# Shaping an antibody interface against an IS66 accessory protein

The target is TnpB, an accessory protein of the bacterial IS66 family of insertion sequences. The site in question combines loops, short stretches of strand and the edges of helices, mixing charged and nonpolar side chains.

Target sequence: MLSPTAHVQIYIAVDAVDMRKGFDGLAAVVRQQLRREPMSGELFVFLNRHRDRVKILYWDRSGWVIFYKRLERGSFKLPARPEPGQRALQLDAAELALLLEGIDLADAKRRPRWVPGSRRGALDPRANA

The binder is an antibody Fv with a heavy chain (HC) and a light chain (LC).

Starting sequences: VH: EVQLQQSGPVLVKPGASVKISCKASGYTFTDDHMHWVRQSNGKSLEWIGRIYLGDGETSYKHNFKDKASLTVDKSSSTAYMELHSLTSEDSAVYYCARRAVLYWGQGTTLTVSS VL: QAVVTQESALTTSPGETVTLTCRSSTGAITPLNNANWVQEKPDHLFTGLIAGTIDRVPGVPARFSGSLIGDKAALTITGAQTEDEAIYFCALLHNRLWVFGGGTKLTVL

Predicted complex (target, then binder):
Amino acid sequence: MLSPTAHVQIYIAVDAVDMRKGFDGLAAVVRQQLRREPMSGELFVFLNRHRDRVKILYWDRSGWVIFYKRLERGSFKLPARPEPGQRALQLDAAELALLLEGIDLADAKRRPRWVPGSRRGALDPRANA
Amino acid sequence: EVQLQQSGPVLVKPGASVKISCKASGYTFTDDHMHWVRQSNGKSLEWIGRIYLGDGETSYKHNFKDKASLTVDKSSSTAYMELHSLTSEDSAVYYCARRAVLYWGQGTTLTVSS
Amino acid sequence: QAVVTQESALTTSPGETVTLTCRSSTGAITPLNNANWVQEKPDHLFTGLIAGTIDRVPGVPARFSGSLIGDKAALTITGAQTEDEAIYFCALLHNRLWVFGGGTKLTVL
Repeated sequence: MLSPTAHVQIYIAVDAVDMRKGFDGLAAVVRQQLRREPMSGELFVFLNRHRDRVKILYWDRSGWVIFYKRLERGSFKLPARPEPGQRALQLDAAELALLLEGIDLADAKRRPRWVPGSRRGALDPRANA
Repeated sequence: EVQLQQSGPVLVKPGASVKISCKASGYTFTDDHMHWVRQSNGKSLEWIGRIYLGDGETSYKHNFKDKASLTVDKSSSTAYMELHSLTSEDSAVYYCARRAVLYWGQGTTLTVSS
Repeated sequence: QAVVTQESALTTSPGETVTLTCRSSTGAITPLNNANWVQEKPDHLFTGLIAGTIDRVPGVPARFSGSLIGDKAALTITGAQTEDEAIYFCALLHNRLWVFGGGTKLTVL
């Protein structure tokens, strides 16, 4: 599980990116659109257009890392609504954890839970209900 | 265009609470934030907080967290700011604003006088 | 906490180009700070001019433009007019909270 330290700055891009972008493509977005240094050790979070995929680009002490997750149902939700013209939101570690878990308490009762290997009756992988 | 009409001037005693209204007209109320800002006699502007008009989610500057309470009534397209435990230091002109503090109401003068 | 600093006053003449600046105590201003510019005219008339550092608000005259210059946000008035005499505030977004500068009084002779 990705668990950043308390000092690490976390930014989520407001605009969707193409998930075919790799290390260099995402680093270019960070430099050109966010005007940040991608090798800073900061975490840079990107969603695709359908918001069912997330990539997190960061530089650790020895190299580039991309954390990549796909939701099988539902979508990742920005943790706050952007202001007009805003290019990224800053997150704290708790907000990143909520994003990555796919938590949307307002939608939990209206959406069927996806479970592996069955259309019904299997355990929900996100279950604490 | 977007028009924001605020409630009229208010004179109150220290310790009182007051509720200032901001009625929006001219387009869809629910897919934006309402921001609240005050201007003191020194001409400085202080951002107080915001409320998302669609679901009522709020954010406040730390020093206003216990001073202000933001609410919204979607049926009347009206946002409210209630100010608590007023002192003379709270005397100012209070504004609502939309679109990232770009469209402003006319202001509401609050005077707290003993 | 962030402090946003602007020139206290500037003087210009009609037809001249003037640039107002906005600086953050926390470092260089970037697109992440979402610099906005707002004009205050007499009797508390506030008008938004620039959104998102560079985007002119609809209806604002073309002589107003926003930019980043070095570490600062800038508002440039190209061909200043007498009605541009006003107080100009920048607002920066820091950790989802807006912080206003102290405002620049622009005098147009």

Numbering is sequential along each chain rather than following an antibody scheme. Binder residues carry HC or LC, and unprefixed residues belong to the target. All structures and outcomes here are computed predictions, untested by experiment.

Initially, the HC surrounds R81 and E83, LC CDR-L1 lies near R35 and R36, and LC CDR-L3 reaches Q86, Q90 and E95. Each variant is built from and compared with the reference, the best design so far.

## Along the target's R81–E95 stretch

Predicted binding strength for the variant with LC L93V and LC N95K seems level with the reference, which stays. The shorter valine largely withdraws from Q86, while lysine, like the asparagine before it, only grazes Q90. Neither original side chain appears to contribute much.

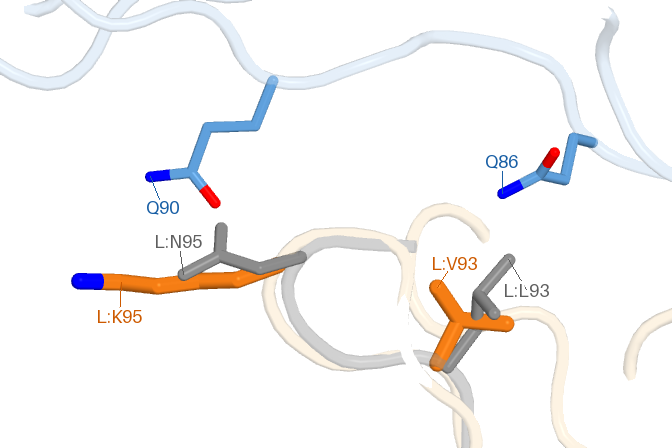
LC L93V and LC N95K near Q86 and Q90, with the old binder overlaid on the new pose; old side chains are gray, new ones orange and target residues blue. Here and below, any dashes link polar atoms that lie close in one sampled model; some don't hold up in repeat predictions, and the text doesn't count them.

The variant combining HC Y52L and LC N34S has greatly diminished predicted binding and is dropped. In the reference, HC Y52 rests against R81, while LC N34 skims P84, G85 and Q86. The variant cannot be placed reliably, so its contacts are unknown. Aromatic rings suit arginine's flat, charged group, making the lost tyrosine a plausible but unproven cause.

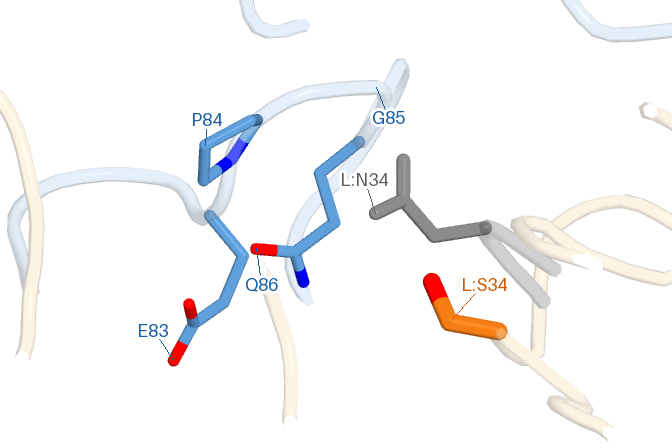
LC N34S with target residues E83, P84, G85 and Q86.

If LC P31L and LC N95Y are introduced, the prediction is improved binding. Leucine keeps proline's contact with R35, and tyrosine spreads across Q90, L91 and D92, which asparagine scarcely reached. HC R50 also gains a hydrogen bond to the R81 backbone, though LC L93 loosens from Q86. Broader coverage or a more flexible CDR-L1 could be responsible. This pair becomes the reference.

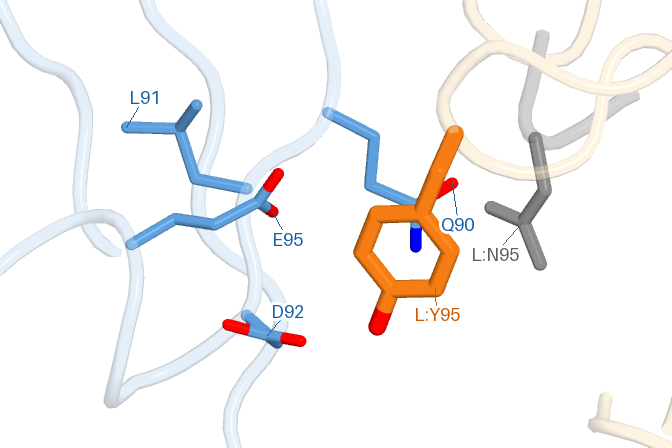
LC N95Y beside Q90, L91, D92 and E95.

Modelled binding with LC N34L and LC Y95S holds, leaving the reference unchanged. Serine gives up the tyrosine's contacts, while leucine settles against G85 and Q86. New hydrogen bonds link LC T30 to R36 and LC W98 to E83. These gains may offset the loss, or the ring may matter less than its footprint suggests.

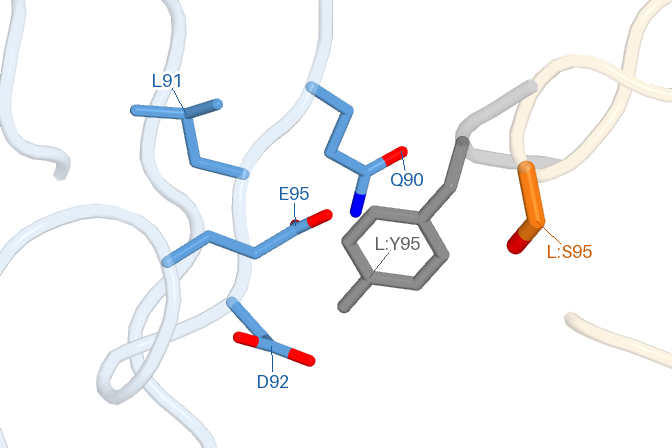
LC Y95S beside Q90, L91, D92 and E95.

Predicted binding strength for the variant with LC L93I and LC R96H is higher than for the reference. Isoleucine fits against E83 and Q86, which leucine only brushed. Histidine keeps arginine's A80 contact and hydrogen bond to the Q90 backbone, trades P79 for L89, and replaces the E95 salt bridge with a hydrogen bond. A compact polar ring seems to suit this spot, although isoleucine may share the credit. Both mutations are carried forward.

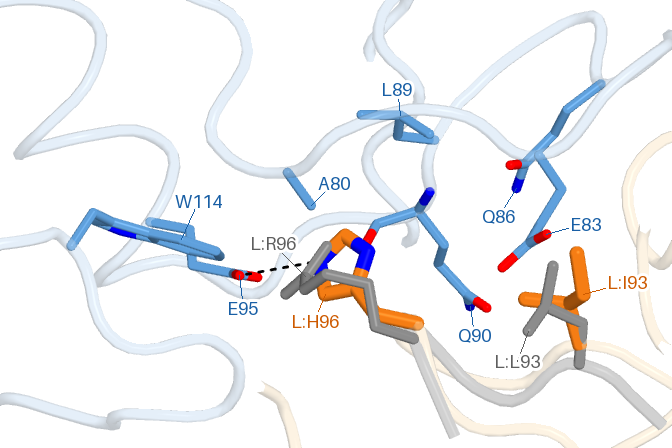
LC R96H and LC L93I among A80, E83, Q86, L89, Q90 and E95.

## CDR-L1 and the target's L34–R36 segment

The single mutation LC L32A enhances predicted binding. Alanine gives up leucine's contacts with R87 and A88 but keeps Y11, L34 and R36, and its backbone now hydrogen-bonds to that of L34. Nearby, LC T30 gains hydrogen bonds to the L34 backbone and R36, plus contact with R35. Removing bulk probably lets the loop sit closer to the target. This variant becomes the reference.

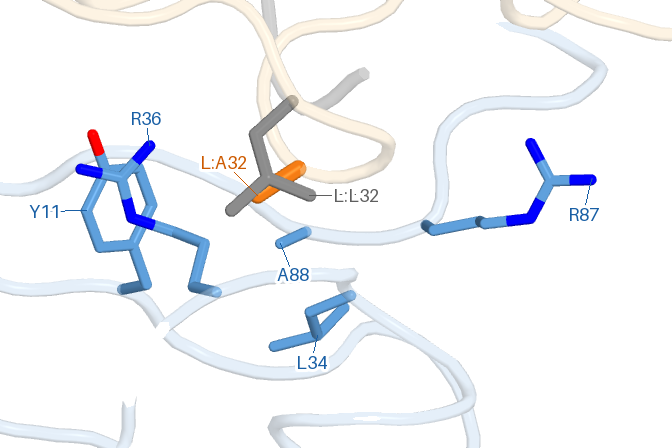
LC L32A with Y11, L34, R36, R87 and A88.

If HC H35R and LC L31Q are introduced, the predicted verdict is severe impairment, and the reference stays. Arginine turns a hydrogen bond with E83 into a salt bridge, but the binder is displaced. Glutamine retains only R35, losing leucine's contacts with Q33, L34 and R87 and its backbone bond to L34. The added charge pair evidently cannot compensate, and either mutation could cause the movement.

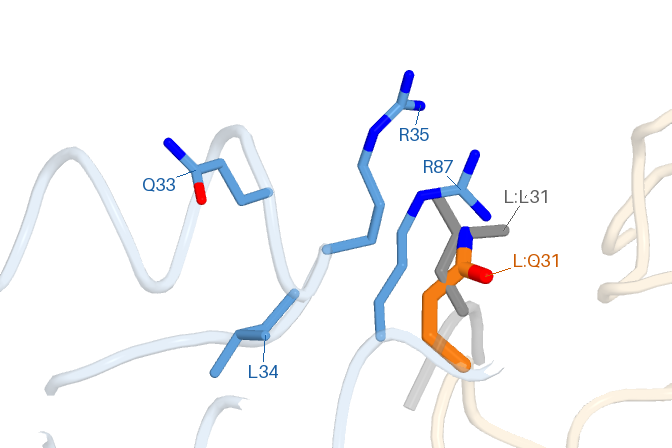
LC L31Q near Q33, L34, R35 and R87, with the old binder overlaid on the new pose.

Computed binding with LC A28T and LC T30S worsens, so neither is kept. LC T28 adds a backbone hydrogen bond to R36, which alanine hardly reached. LC S30 still bonds to R36 but lacks threonine's R35 contact and bond to the L34 backbone. The pair seems to weaken the loop's hold on L34.

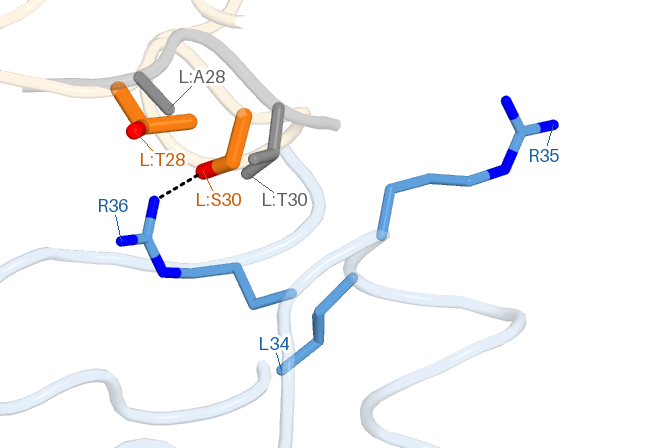
LC T30S and LC A28T beside L34, R35 and R36.

## The two light-chain loops and the heavy-chain patch

Predicted binding strength for the variant with LC A32I and LC H96F is far lower than for the reference, which stays. Isoleucine reaches A88 but forfeits alanine's backbone bond to L34. Phenylalanine cannot make histidine's hydrogen bonds to Q90 and E95 and finds no lasting contact. The binder moves, plausibly because both loops lose polar anchors.

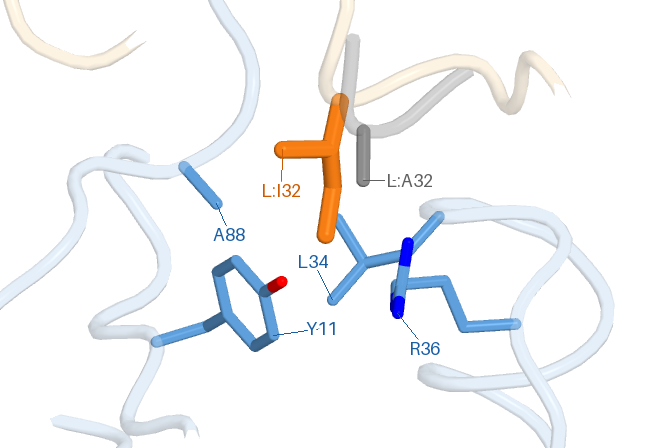
LC A32I near Y11, L34, R36 and A88, with the old binder overlaid on the new pose.

In the variant with HC D32P and HC R99S, predicted binding is preserved, and the reference is unchanged. Proline removes a negative charge near the similarly charged E83, while serine surrenders most of arginine's contact with P84. HC R50 also loses its bond to the R81 backbone. Relieved repulsion may balance these losses.

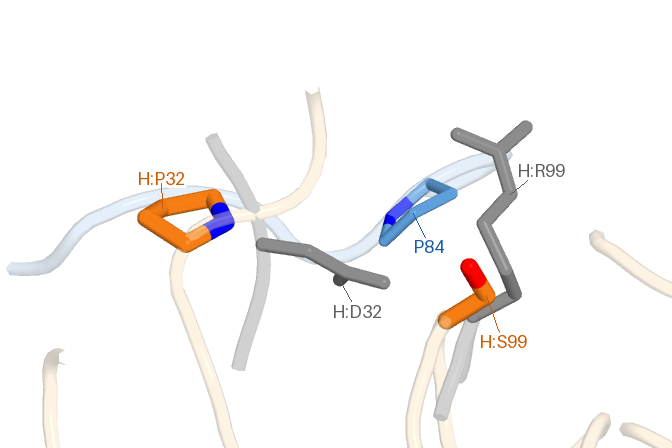
HC R99S and HC D32P with target residue P84.

If LC T30V and LC H96L are introduced, binding is expected to be strongly impaired, so both are discarded. Valine resembles threonine in shape but has no hydroxyl; it still touches R36, without the hydrogen bonds to R36 and L34. Leucine keeps only A80 from histidine's contacts. At one or both positions, nonpolar contact appears a poor substitute for hydrogen bonding.

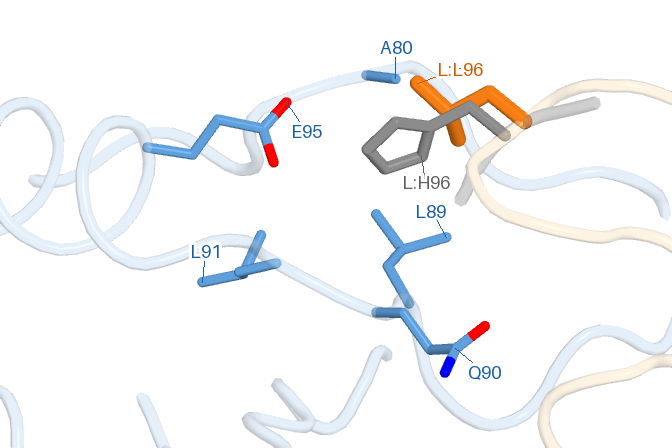
LC H96L beside A80, L89, Q90, L91 and E95.

Modelled binding with HC H33F and LC N33H worsens, and the reference stands. Phenylalanine extends histidine's R81 contact to E83. However, LC H33 lies against Q90 instead of bonding to R36 as asparagine did, and LC T30 loses its bonds to L34 and R36. Disturbing CDR-L1 may cost more than the extra contacts return.

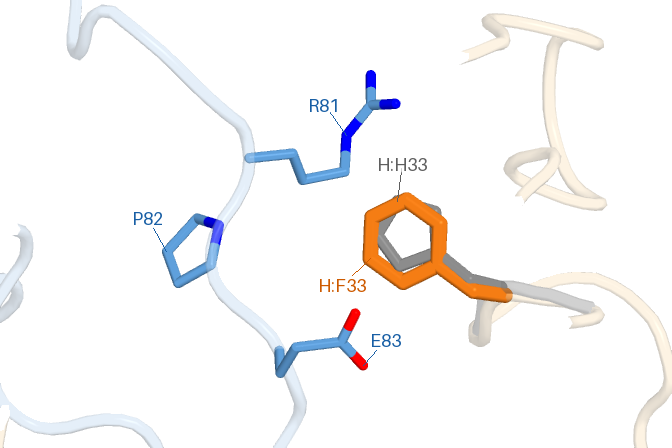
HC H33F near R81, P82 and E83, with the old binder overlaid on the new pose.

## CDR-L2 and the neighboring loops

Predicted binding strength for the variant with LC T30S and LC D55E seems level with the reference, which is retained. Glutamate preserves aspartate's salt bridge to R87. Serine again loses R35, but this time keeps the hydrogen bonds to both L34 and R36. The hydroxyl thus seems more important than threonine's methyl group, and the earlier decline may reflect LC A28T or that particular pairing.

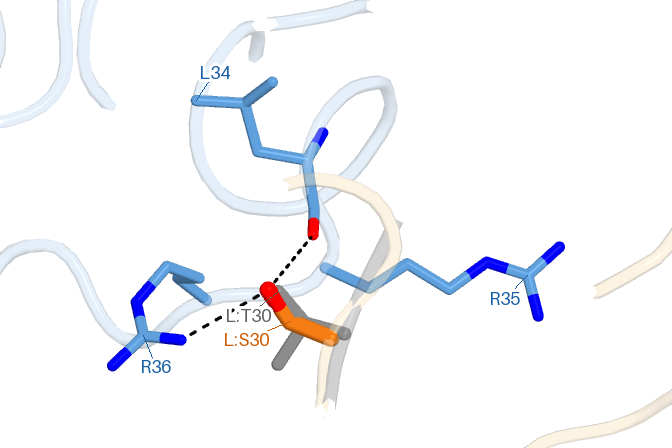
LC T30S beside L34, R35 and R36.

The variant with LC G52N and LC Y95F preserves predicted binding and does not replace the reference. Asparagine keeps glycine's backbone bond to R87 and adds contact with G85. Phenylalanine covers Q90, L91 and D92 without the hydrogen bond that tyrosine makes to Q90 in the reference, suggesting that this hydroxyl is dispensable.

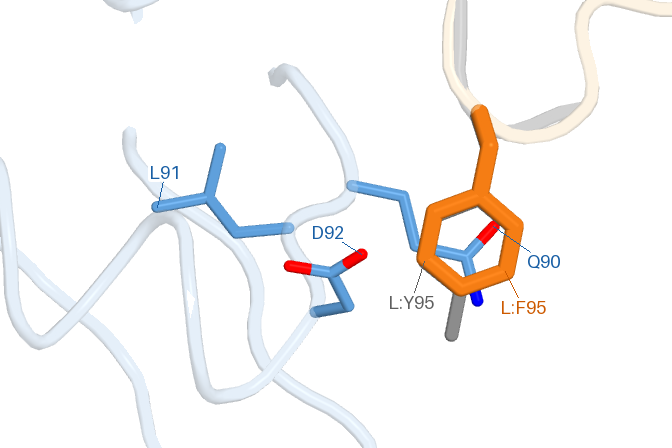
LC Y95F beside Q90, L91 and D92.

If LC L31T and LC N33K are introduced, the prediction is major impairment, and neither is kept. Threonine only skims L34 and R35, losing leucine's broad contact and backbone bond. Lysine abandons asparagine's bond to R36 and puts positive charge in a loop facing arginines. Neighboring contacts with L34 also disappear, suggesting that the loop binds as a unit.

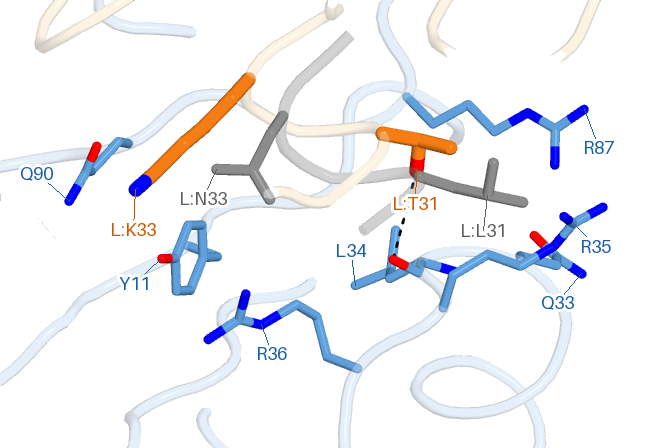
LC L31T and LC N33K among Y11, Q33, L34, R35, R36, R87 and Q90.

Computed binding with HC A100Y and LC H96Y worsens sharply, and the reference stays. Where alanine made little contact, HC Y100 covers E83, P84 and G85 and bonds to the P84 backbone. But LC Y96 loses all of histidine's partners and merely grazes K109. The binder repositions and LC T30 loses its hydrogen bonds, perhaps because one or both rings are too large.

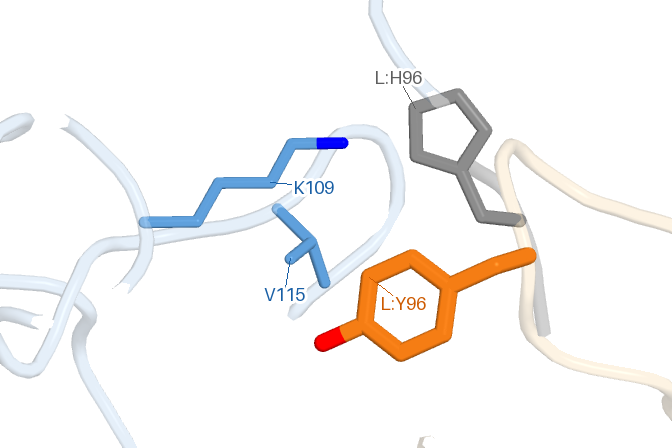
LC H96Y with K109 and V115, with the old binder overlaid on the new pose.

## What the target asks of a binder

The best design carries LC P31L, LC L32A, LC L93I, LC N95Y and LC R96H. It is predicted to bind far better than the starting antibody, with a confidently modelled interface.

Final sequences: VH: EVQLQQSGPVLVKPGASVKISCKASGYTFTDDHMHWVRQSNGKSLEWIGRIYLGDGETSYKHNFKDKASLTVDKSSSTAYMELHSLTSEDSAVYYCARRAVLYWGQGTTLTVSS VL: QAVVTQESALTTSPGETVTLTCRSSTGAITLANNANWVQEKPDHLFTGLIAGTIDRVPGVPARFSGSLIGDKAALTITGAQTEDEAIYFCALIHYHLWVFGGGTKLTVL

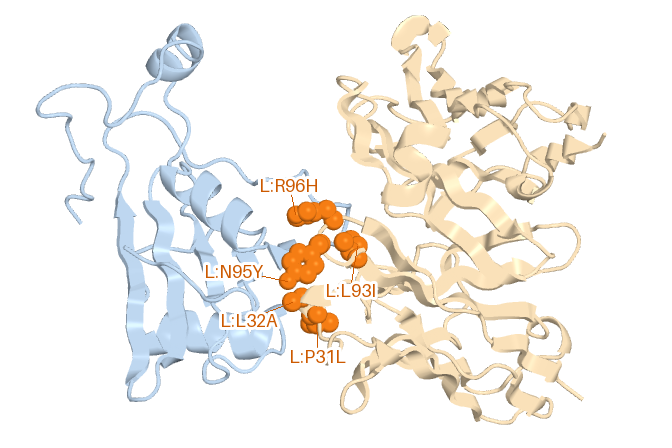
The final complex, with the target pale blue, the binder pale orange and side chains that differ from the start as orange spheres.

The predictions favor a CDR-L1 that fits closely against L34–R36: a hydroxyl at LC 30, leucine at LC 31, a small side chain at LC 32 and asparagine at LC 33. In CDR-L3, they favor isoleucine at LC 93 and histidine at LC 96, which bonds to the Q90 backbone and E95. LC 95 accepts tyrosine or phenylalanine, and even serine alongside LC N34L.

The favored design also retains its partners for the target's charges. HC H33, HC Y52, HC D55 and HC E57 surround R81; HC H35 and HC R50 hold E83; and an acidic residue at LC 55 pairs with R87.

The predictions argue against bulk at LC 32, polar replacements at LC 31, and nonpolar or larger aromatic residues at LC 96. Only LC L32A is assessed alone, so the other preferences are inferred from paired mutations. Overall, preserving the hydrogen bonds to the target's backbone appears more valuable than adding side-chain contact.